# A minibinder against a Corynebacterium death-on-curing protein

The starting design was a 70-residue helical minibinder that laid its third helix against a death-on-curing family protein from Corynebacterium. All structures and binding effects described here were computed, not measured.

Target sequence: MDIRQVFSLEVIKPLLEELGFVARDWGLVDAALQPPFSTFGGHEFYPDAFSKTAALISSIEDGHPFIDGNKRVGLYLATLMLKAHGLDSFRVPDDEFFDILCRSARGELDVGEIAALLRRHFPSTPGWS

Starting binder: MRKMTKKEADEYLEAVKEAFKNAKSDEEAEEILNSALKVAEEQGNDLLVFGILKLIVVLAFQKAERKQNQ

Folding the sequences together gives this model.
């Protein structure tokens, strides 16, 4: 699966519109989708599922690209990112997901902290323990 | 609409999961999840919304798999 293509605006916009989300500006949404796939010196800045998901959450909650429902969009896209990497998002309790999204929206968590909070629910994930 | 207790919302989500599991078509599954999402939104219950949104993602992947196999 080409995960970058899954998170293109061409794919994401119809999915979010079908769910009834109203963007302030779809250019803002497109901008919020880019950070998970950022590179620096030819290397991915967020190389694994948890760091990409964390970057996505942070981007949505900081950018606030929707009129309403930015936490719900953050949850939906985070779940999609985890699922696209073959991970079961139901391993993260809904109340903890909600707490992560709320704290991210208040600027209380950085990307590394979000990634760690997600990762601890997947102890058998390759490369980490 | 009367506000659900936490226990009632948890039981509702489990009922939705079971109905989704037993759905006989993608269209039936969509109707189940869209109806459940409306209930969760009317309840103002973000945790219930989250559980239902996770199921909506599962359905999206199931639909994508079926299109690959056509």
């Amino acid at each position: 699966m080409d995960i970058r293509q899954v998170f293109s605006l061409e794919v994401i916009k119809p999915l979010l519109e079908e769910l009834g989300f109203v963007a302030r500006d779809w250019g803002l949404v497109d901008a919020a989708l880019q950070p998970p796939f950022s590179t620096f010196g030819g290397h991915e800045f967020y190389p694994d599922a948890f760091s990409k998901t964390a970057a996505l959450i942070s981007s949505i909650e900081d950018g606030h690209p929707f009129i309403d429902g930015n936490k719900r969009v953050g949850l939906y896209l985070a779940t999609l990112m985890l699922k696209a990497h073959g991970l079961d998002s139901f391993r993260v309790p809904d109340d903890e997901f909600f707490d992560i999204l709320c704290r991210s929206a208040r600027g209380e968590l950085d990307v590394g902290e979000i990634a760690a909070l997600l990762r601890r629910h997947f102890p058998s994930t390759p490369g980490w323990s | 609409m009367r506000k659900m207790t936490k226990k009632e919302a948890d039981e509702y989500l489990e009922a939705v999961k079971e109905a989704f599991k037993n759905a006989k078509s993608d269209e039936e599954a969509e109707e189940i999840l869209n109806s459940a999402l409306k209930v969760a939104e009317e309840q103002g219950n973000d945790l219930l919304v989250f559980g239902i949104l996770k199921l909506i993602v599962v359905l999206a992947f199931q639909k994508a798999e079926r299109k690959q196999n056509q």

Along helix 3, the binder's Leu47 and Phe50 met the target around Asp94 and Phe98, its Lys54 lay beside target Phe90, and its Val57 and Phe61 reached target Leu80 and Lys83. Each trial mutated the best design so far, called the reference, and was compared with it.

## The two ends of the helix 3 contact

Trial 1 changed Leu47 to Ile, and predicted affinity increased. Both side chains touched target Asp94, Asp95 and Phe98, and binder Val57 lost contact with target Lys83, so the contacts did not explain the gain. Ile47 was carried forward.

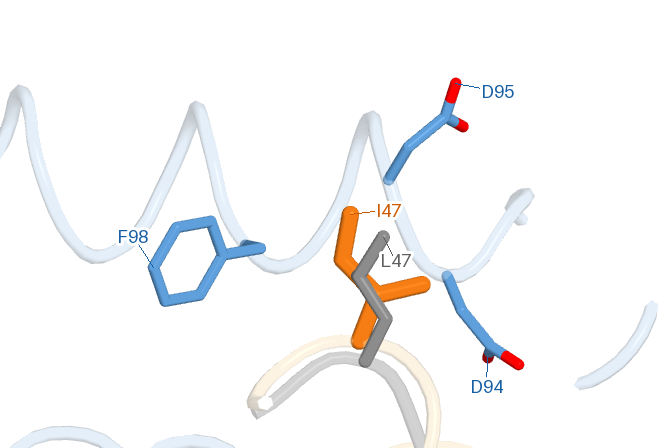
Leu47 to Ile beside target Asp94, Asp95 and Phe98, with the old side chain gray, the new one orange and target residues blue. Each close-up shows one of several predicted models, with close polar atoms joined by dashes; a bond that most other predictions lack is treated as absent in the text.

In trial 2, Phe50 to Ile gave a weaker predicted binder than the reference. The ring had nestled among target Lys71, Arg72, Leu75, Asp94, Phe97, Phe98 and Leu101, whereas isoleucine reached only Leu75, Asp94 and Phe98. A side chain that branches next to the backbone may have fitted this largely nonpolar pocket poorly.

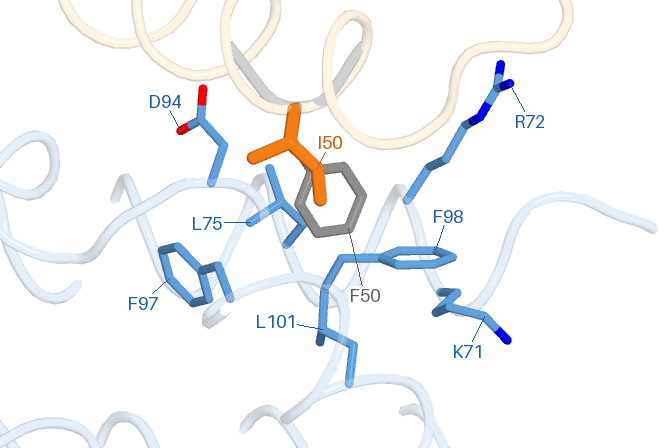
Phe50 to Ile among target Arg72, Leu75, Phe97, Phe98 and Leu101.

With Phe61 to Asn in trial 3, the modelled interaction was strongly disfavoured. Phenylalanine had covered target Met1, Leu80, Lys83 and Ala84, but asparagine touched only Lys83. A small polar amide probably could not replace the ring on this hydrophobic patch.

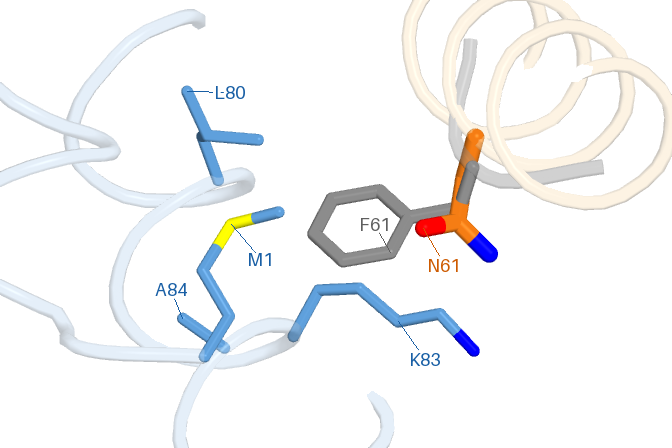
Phe61 to Asn with target Met1, Leu80, Lys83 and Ala84.

Trial 4 combined Lys17 to Arg with Phe61 to Leu, and predicted affinity fell sharply. On helix 1, arginine touched target Phe90 as lysine had. Leucine kept target Leu80 and Lys83 but missed Met1 and Ala84, while binder Lys54 lost its hydrogen bond to the backbone of target Ser89. This trial alone could not separate the mutations' effects.

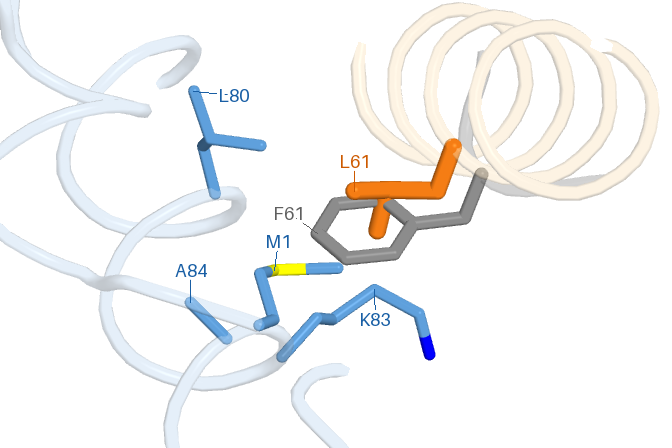
Phe61 to Leu with target Met1, Leu80, Lys83 and Ala84.

In trial 5, Val57 to Glu with Phe61 to Ala made a much weaker predicted binder. Valine had rested against target Tyr76, Thr79 and Leu80, but the variant could not be placed reliably. Adding a charge there and removing the neighbouring ring could each have contributed.

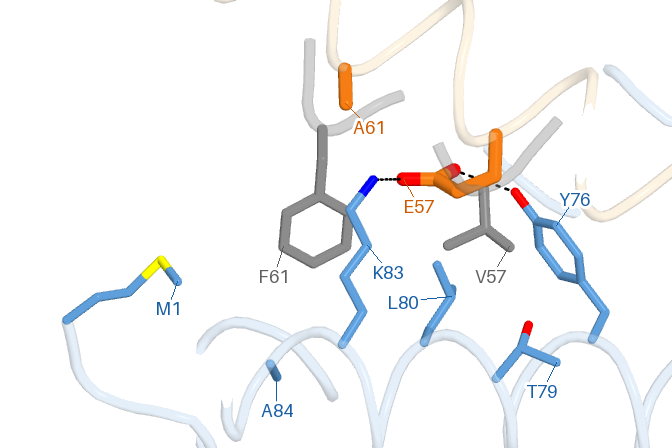
Val57 to Glu and Phe61 to Ala with target Met1, Tyr76, Thr79, Leu80, Lys83 and Ala84.

With Lys17 to Trp and Phe50 to Trp in trial 6, binding was predicted to be heavily disfavoured. No dependable arrangement of the complex emerged. The bulky indoles may have crowded target Phe90, the pocket around target Leu75, or both.

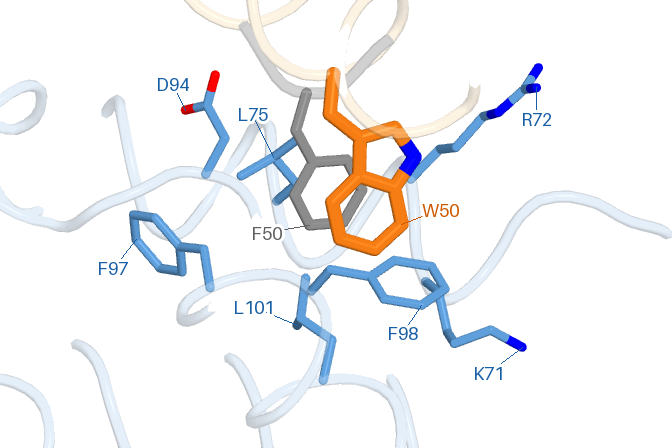
Phe50 to Trp among target Arg72, Leu75, Phe97 and Phe98.

Trial 7 made Phe61 to Leu alone, and computed affinity decreased. Leucine again missed target Met1 and Ala84, and new contacts from binder Val58 to target Lys83 and Phe90 apparently did not compensate. The loss was milder than in trial 4, suggesting that Arg17 had added a cost there.

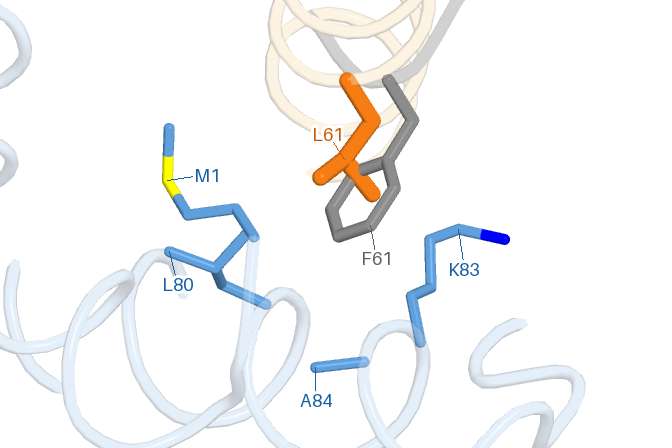
Phe61 to Leu beside target Met1, Leu80, Lys83 and Ala84.

## The rim and the centre

In trial 8, Leu37 to Tyr with Ala60 to Glu gave a stronger predicted binder. Neither original residue had consistently touched the target. Tyr37, on helix 2, now grazed target Leu19, Phe21 and Arg72, while Glu60, on helix 3, lay against target Tyr76 and hydrogen-bonded to it. Either longer side chain could have helped by widening the interface, and both entered the reference.

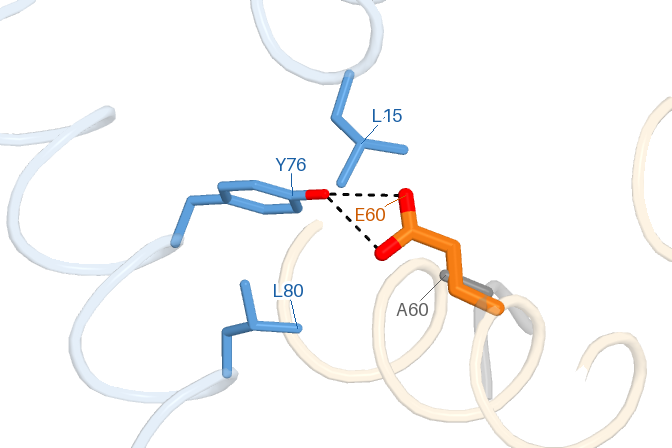
Ala60 to Glu with target Leu15, Tyr76 and Leu80.

With Lys54 to Tyr in trial 9, the modelled interaction was strongly disfavoured. Lysine had run past target Leu75, Thr79, Phe90 and Phe97, hydrogen-bonded to the backbone of target Ser89 and Val92, and formed a salt bridge with target Asp94. The variant had no trustworthy placement, plausibly because a rigid, neutral ring could not stand in for a flexible chain with a charged tip.

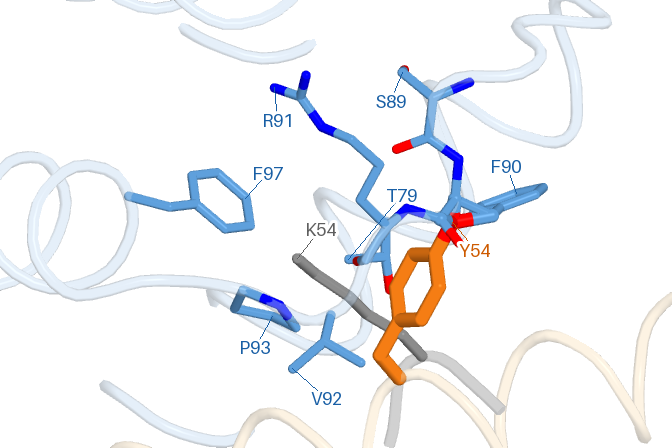
Lys54 to Tyr with target Thr79, Ser89, Phe90, Val92 and Phe97.

Trial 10 changed Phe50 to Leu, and predicted affinity was about maintained. Leucine kept only target Leu75, Asp94 and Phe97, so lost contacts alone could not explain isoleucine's earlier penalty. Leucine branches farther from the backbone and suits helices better, which may have mattered, as may its contact with Phe97. The reference kept Phe50.

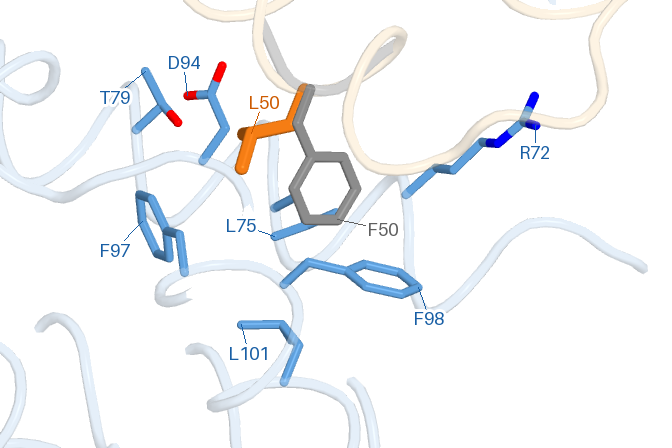
Phe50 to Leu among target Leu75, Asp94, Phe97 and Phe98.

In trial 11, Asp46 to Asn with Ile56 to Lys, both on helix 3, gave a binder predicted to be about as effective as the reference. Asparagine stayed against target Phe98 but gave up the salt bridge to target Arg72, and lysine touched target Leu19 as isoleucine had. Binder Tyr37 gained a hydrogen bond to target Arg72, while binder Glu60 lost its bond to target Tyr76. These shifts may have balanced, and neither mutation was kept.

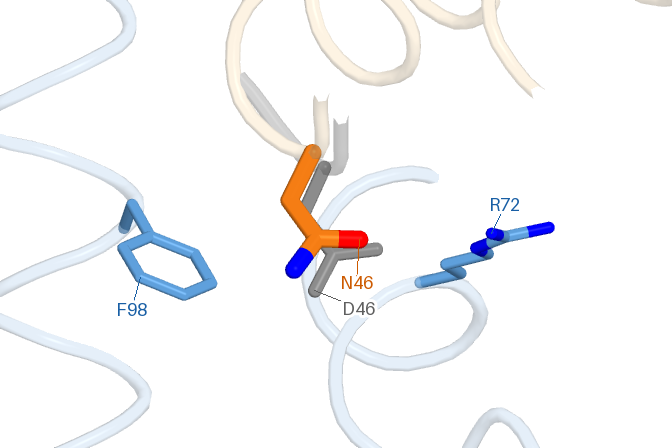
Asp46 to Asn with target Arg72 and Phe98.

With Glu41 to Val on helix 2 in trial 12, the modelled interaction was favoured. A salt bridge to target Arg72 gave way to a glancing contact, while binder Tyr37 settled against target Leu19 and hydrogen-bonded to its backbone. Exposed salt bridges often contribute little, so the better-seated tyrosine may have outweighed the loss. Val41 joined the reference.

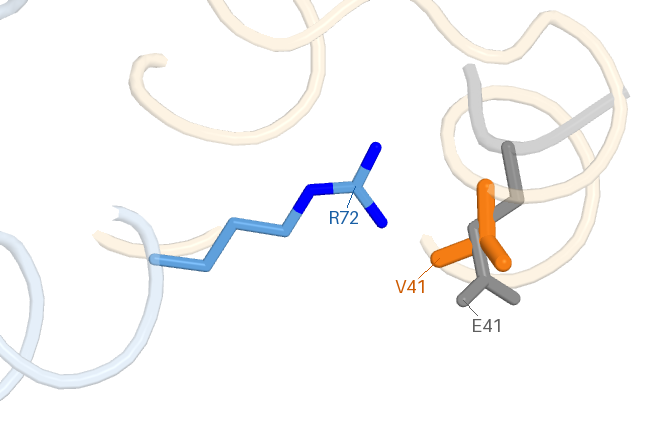
Glu41 to Val beside target Arg72.

## Along the inner face of helix 3

Trial 13 paired Gly44 to Ser with Val57 to Ala, and predicted affinity decreased. In the loop before helix 3, serine lost glycine's faint contact with target Arg72. Alanine still met target Tyr76, Thr79 and Leu80 but not Lys83, and binder Tyr37 lost its hydrogen bond to target Leu19. Thinner packing or an altered loop could have been responsible.

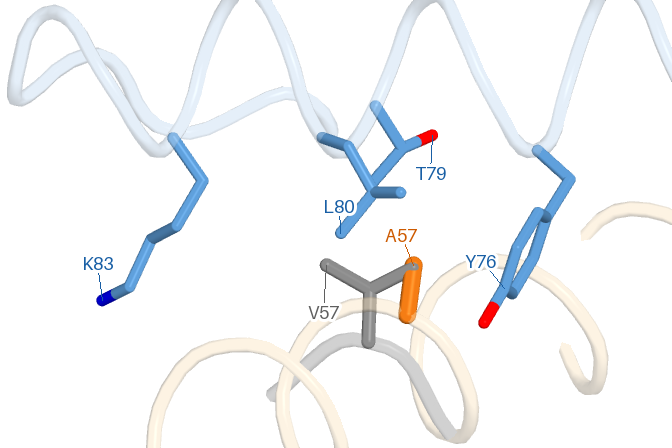
Val57 to Ala with target Tyr76, Thr79, Leu80 and Lys83.

In trial 14, Phe50 to Trp alone made a far weaker predicted binder. As in trial 6, the complex could not be modelled with confidence, this time with binder Lys17 intact. The pocket that accepted phenylalanine or leucine was probably too tight for an indole.

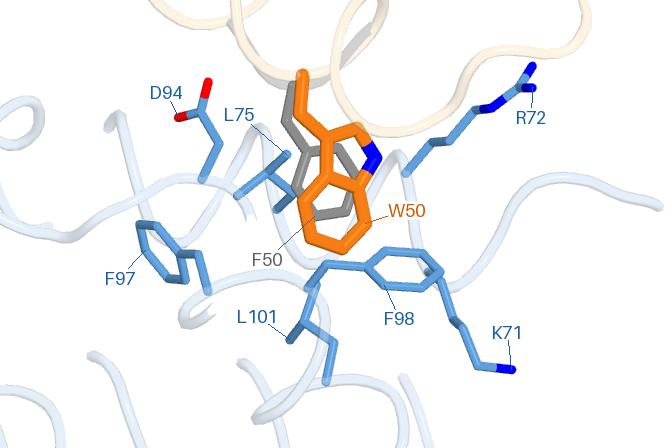
Phe50 to Trp with target Leu75, Phe97, Phe98 and Leu101.

Trial 15 applied Phe50 to Ile to the updated reference, and the computed interaction was strongly disfavoured. Isoleucine again kept only target Leu75, Asp94 and Phe98, and binder Leu53 again lost target Arg72. The contacts did not show why the penalty exceeded that of trial 2.

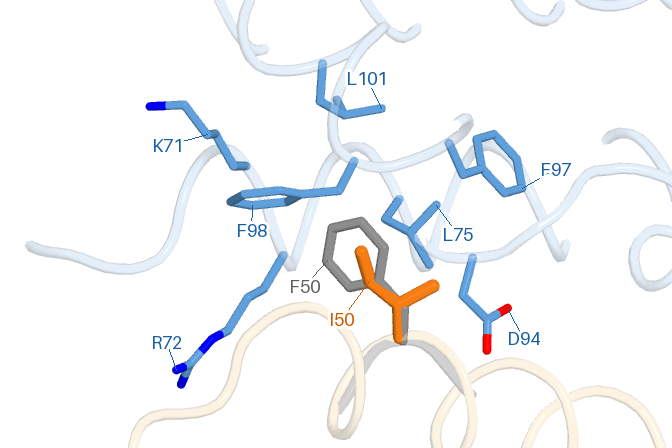
Phe50 to Ile with target Arg72, Leu75, Asp94, Phe97 and Phe98.

Trial 16 changed Lys54 to Leu, and predicted affinity dropped steeply. The binder sat differently, with leucine against target Leu15 and none of lysine's contacts preserved. A purely hydrophobic side chain seemed unable to hold the original arrangement.

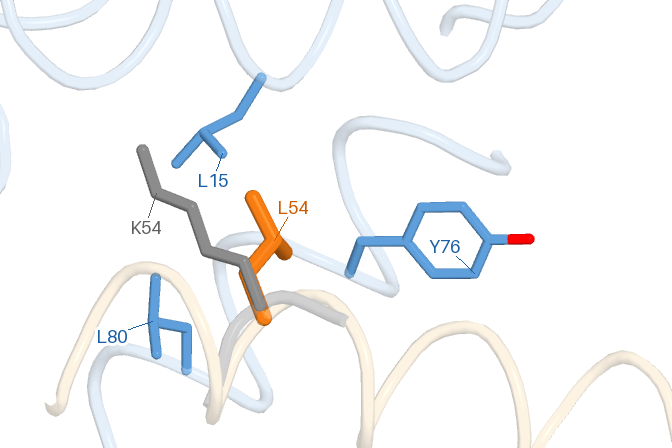
Lys54 to Leu, with the old binder laid onto the new pose, near target Leu15, Tyr76 and Leu80.

In trial 17, Lys54 to Asn gave a much weaker predicted binder. Asparagine touched target Thr79 and Phe90 and hydrogen-bonded to target Ser89, but lacked the bond to target Val92 and the salt bridge to target Asp94. Polarity without lysine's reach and charge appeared insufficient.

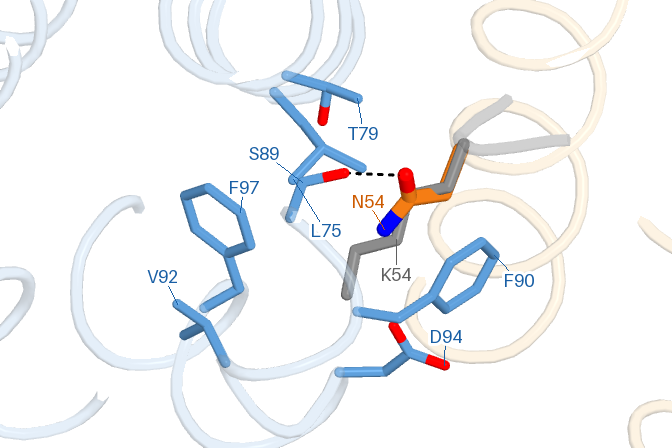
Lys54 to Asn with target Thr79, Ser89, Phe90, Val92 and Asp94.

## The whole interface

The best design came from trial 12 and carried Leu37 to Tyr, Glu41 to Val, Leu47 to Ile and Ala60 to Glu. It was predicted to bind far better than the starting design, with a confidently modelled interface.

Final binder: MRKMTKKEADEYLEAVKEAFKNAKSDEEAEEILNSAYKVAVEQGNDILVFGILKLIVVLEFQKAERKQNQ

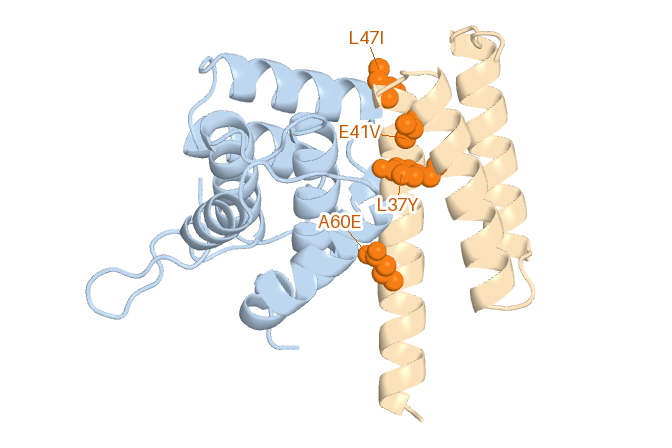
The final complex, with the target pale blue, the binder pale orange and side chains that differ from the start as orange spheres.

The predictions favoured a binder anchored by positions 50, 54 and 61. Position 50 suited phenylalanine or leucine against target Leu75 and Phe97, but not isoleucine or tryptophan. Position 54 called for lysine, reaching target Asp94 and the nearby backbone, and every neutral replacement tried was very costly. Position 61 did best with phenylalanine spanning target Met1, Leu80, Lys83 and Ala84, and worse with anything smaller or polar that was tried. Valine was the safest choice at 57, although it was only changed alongside other mutations.

Around this core, the predictions favoured binder Ile47, Val41, and Tyr37 together with Glu60. Individual salt bridges to target Arg72 appeared dispensable, whereas the changes to avoid were removing the central lysine, overfilling or misfitting the pocket at 50, and shrinking the ring at 61.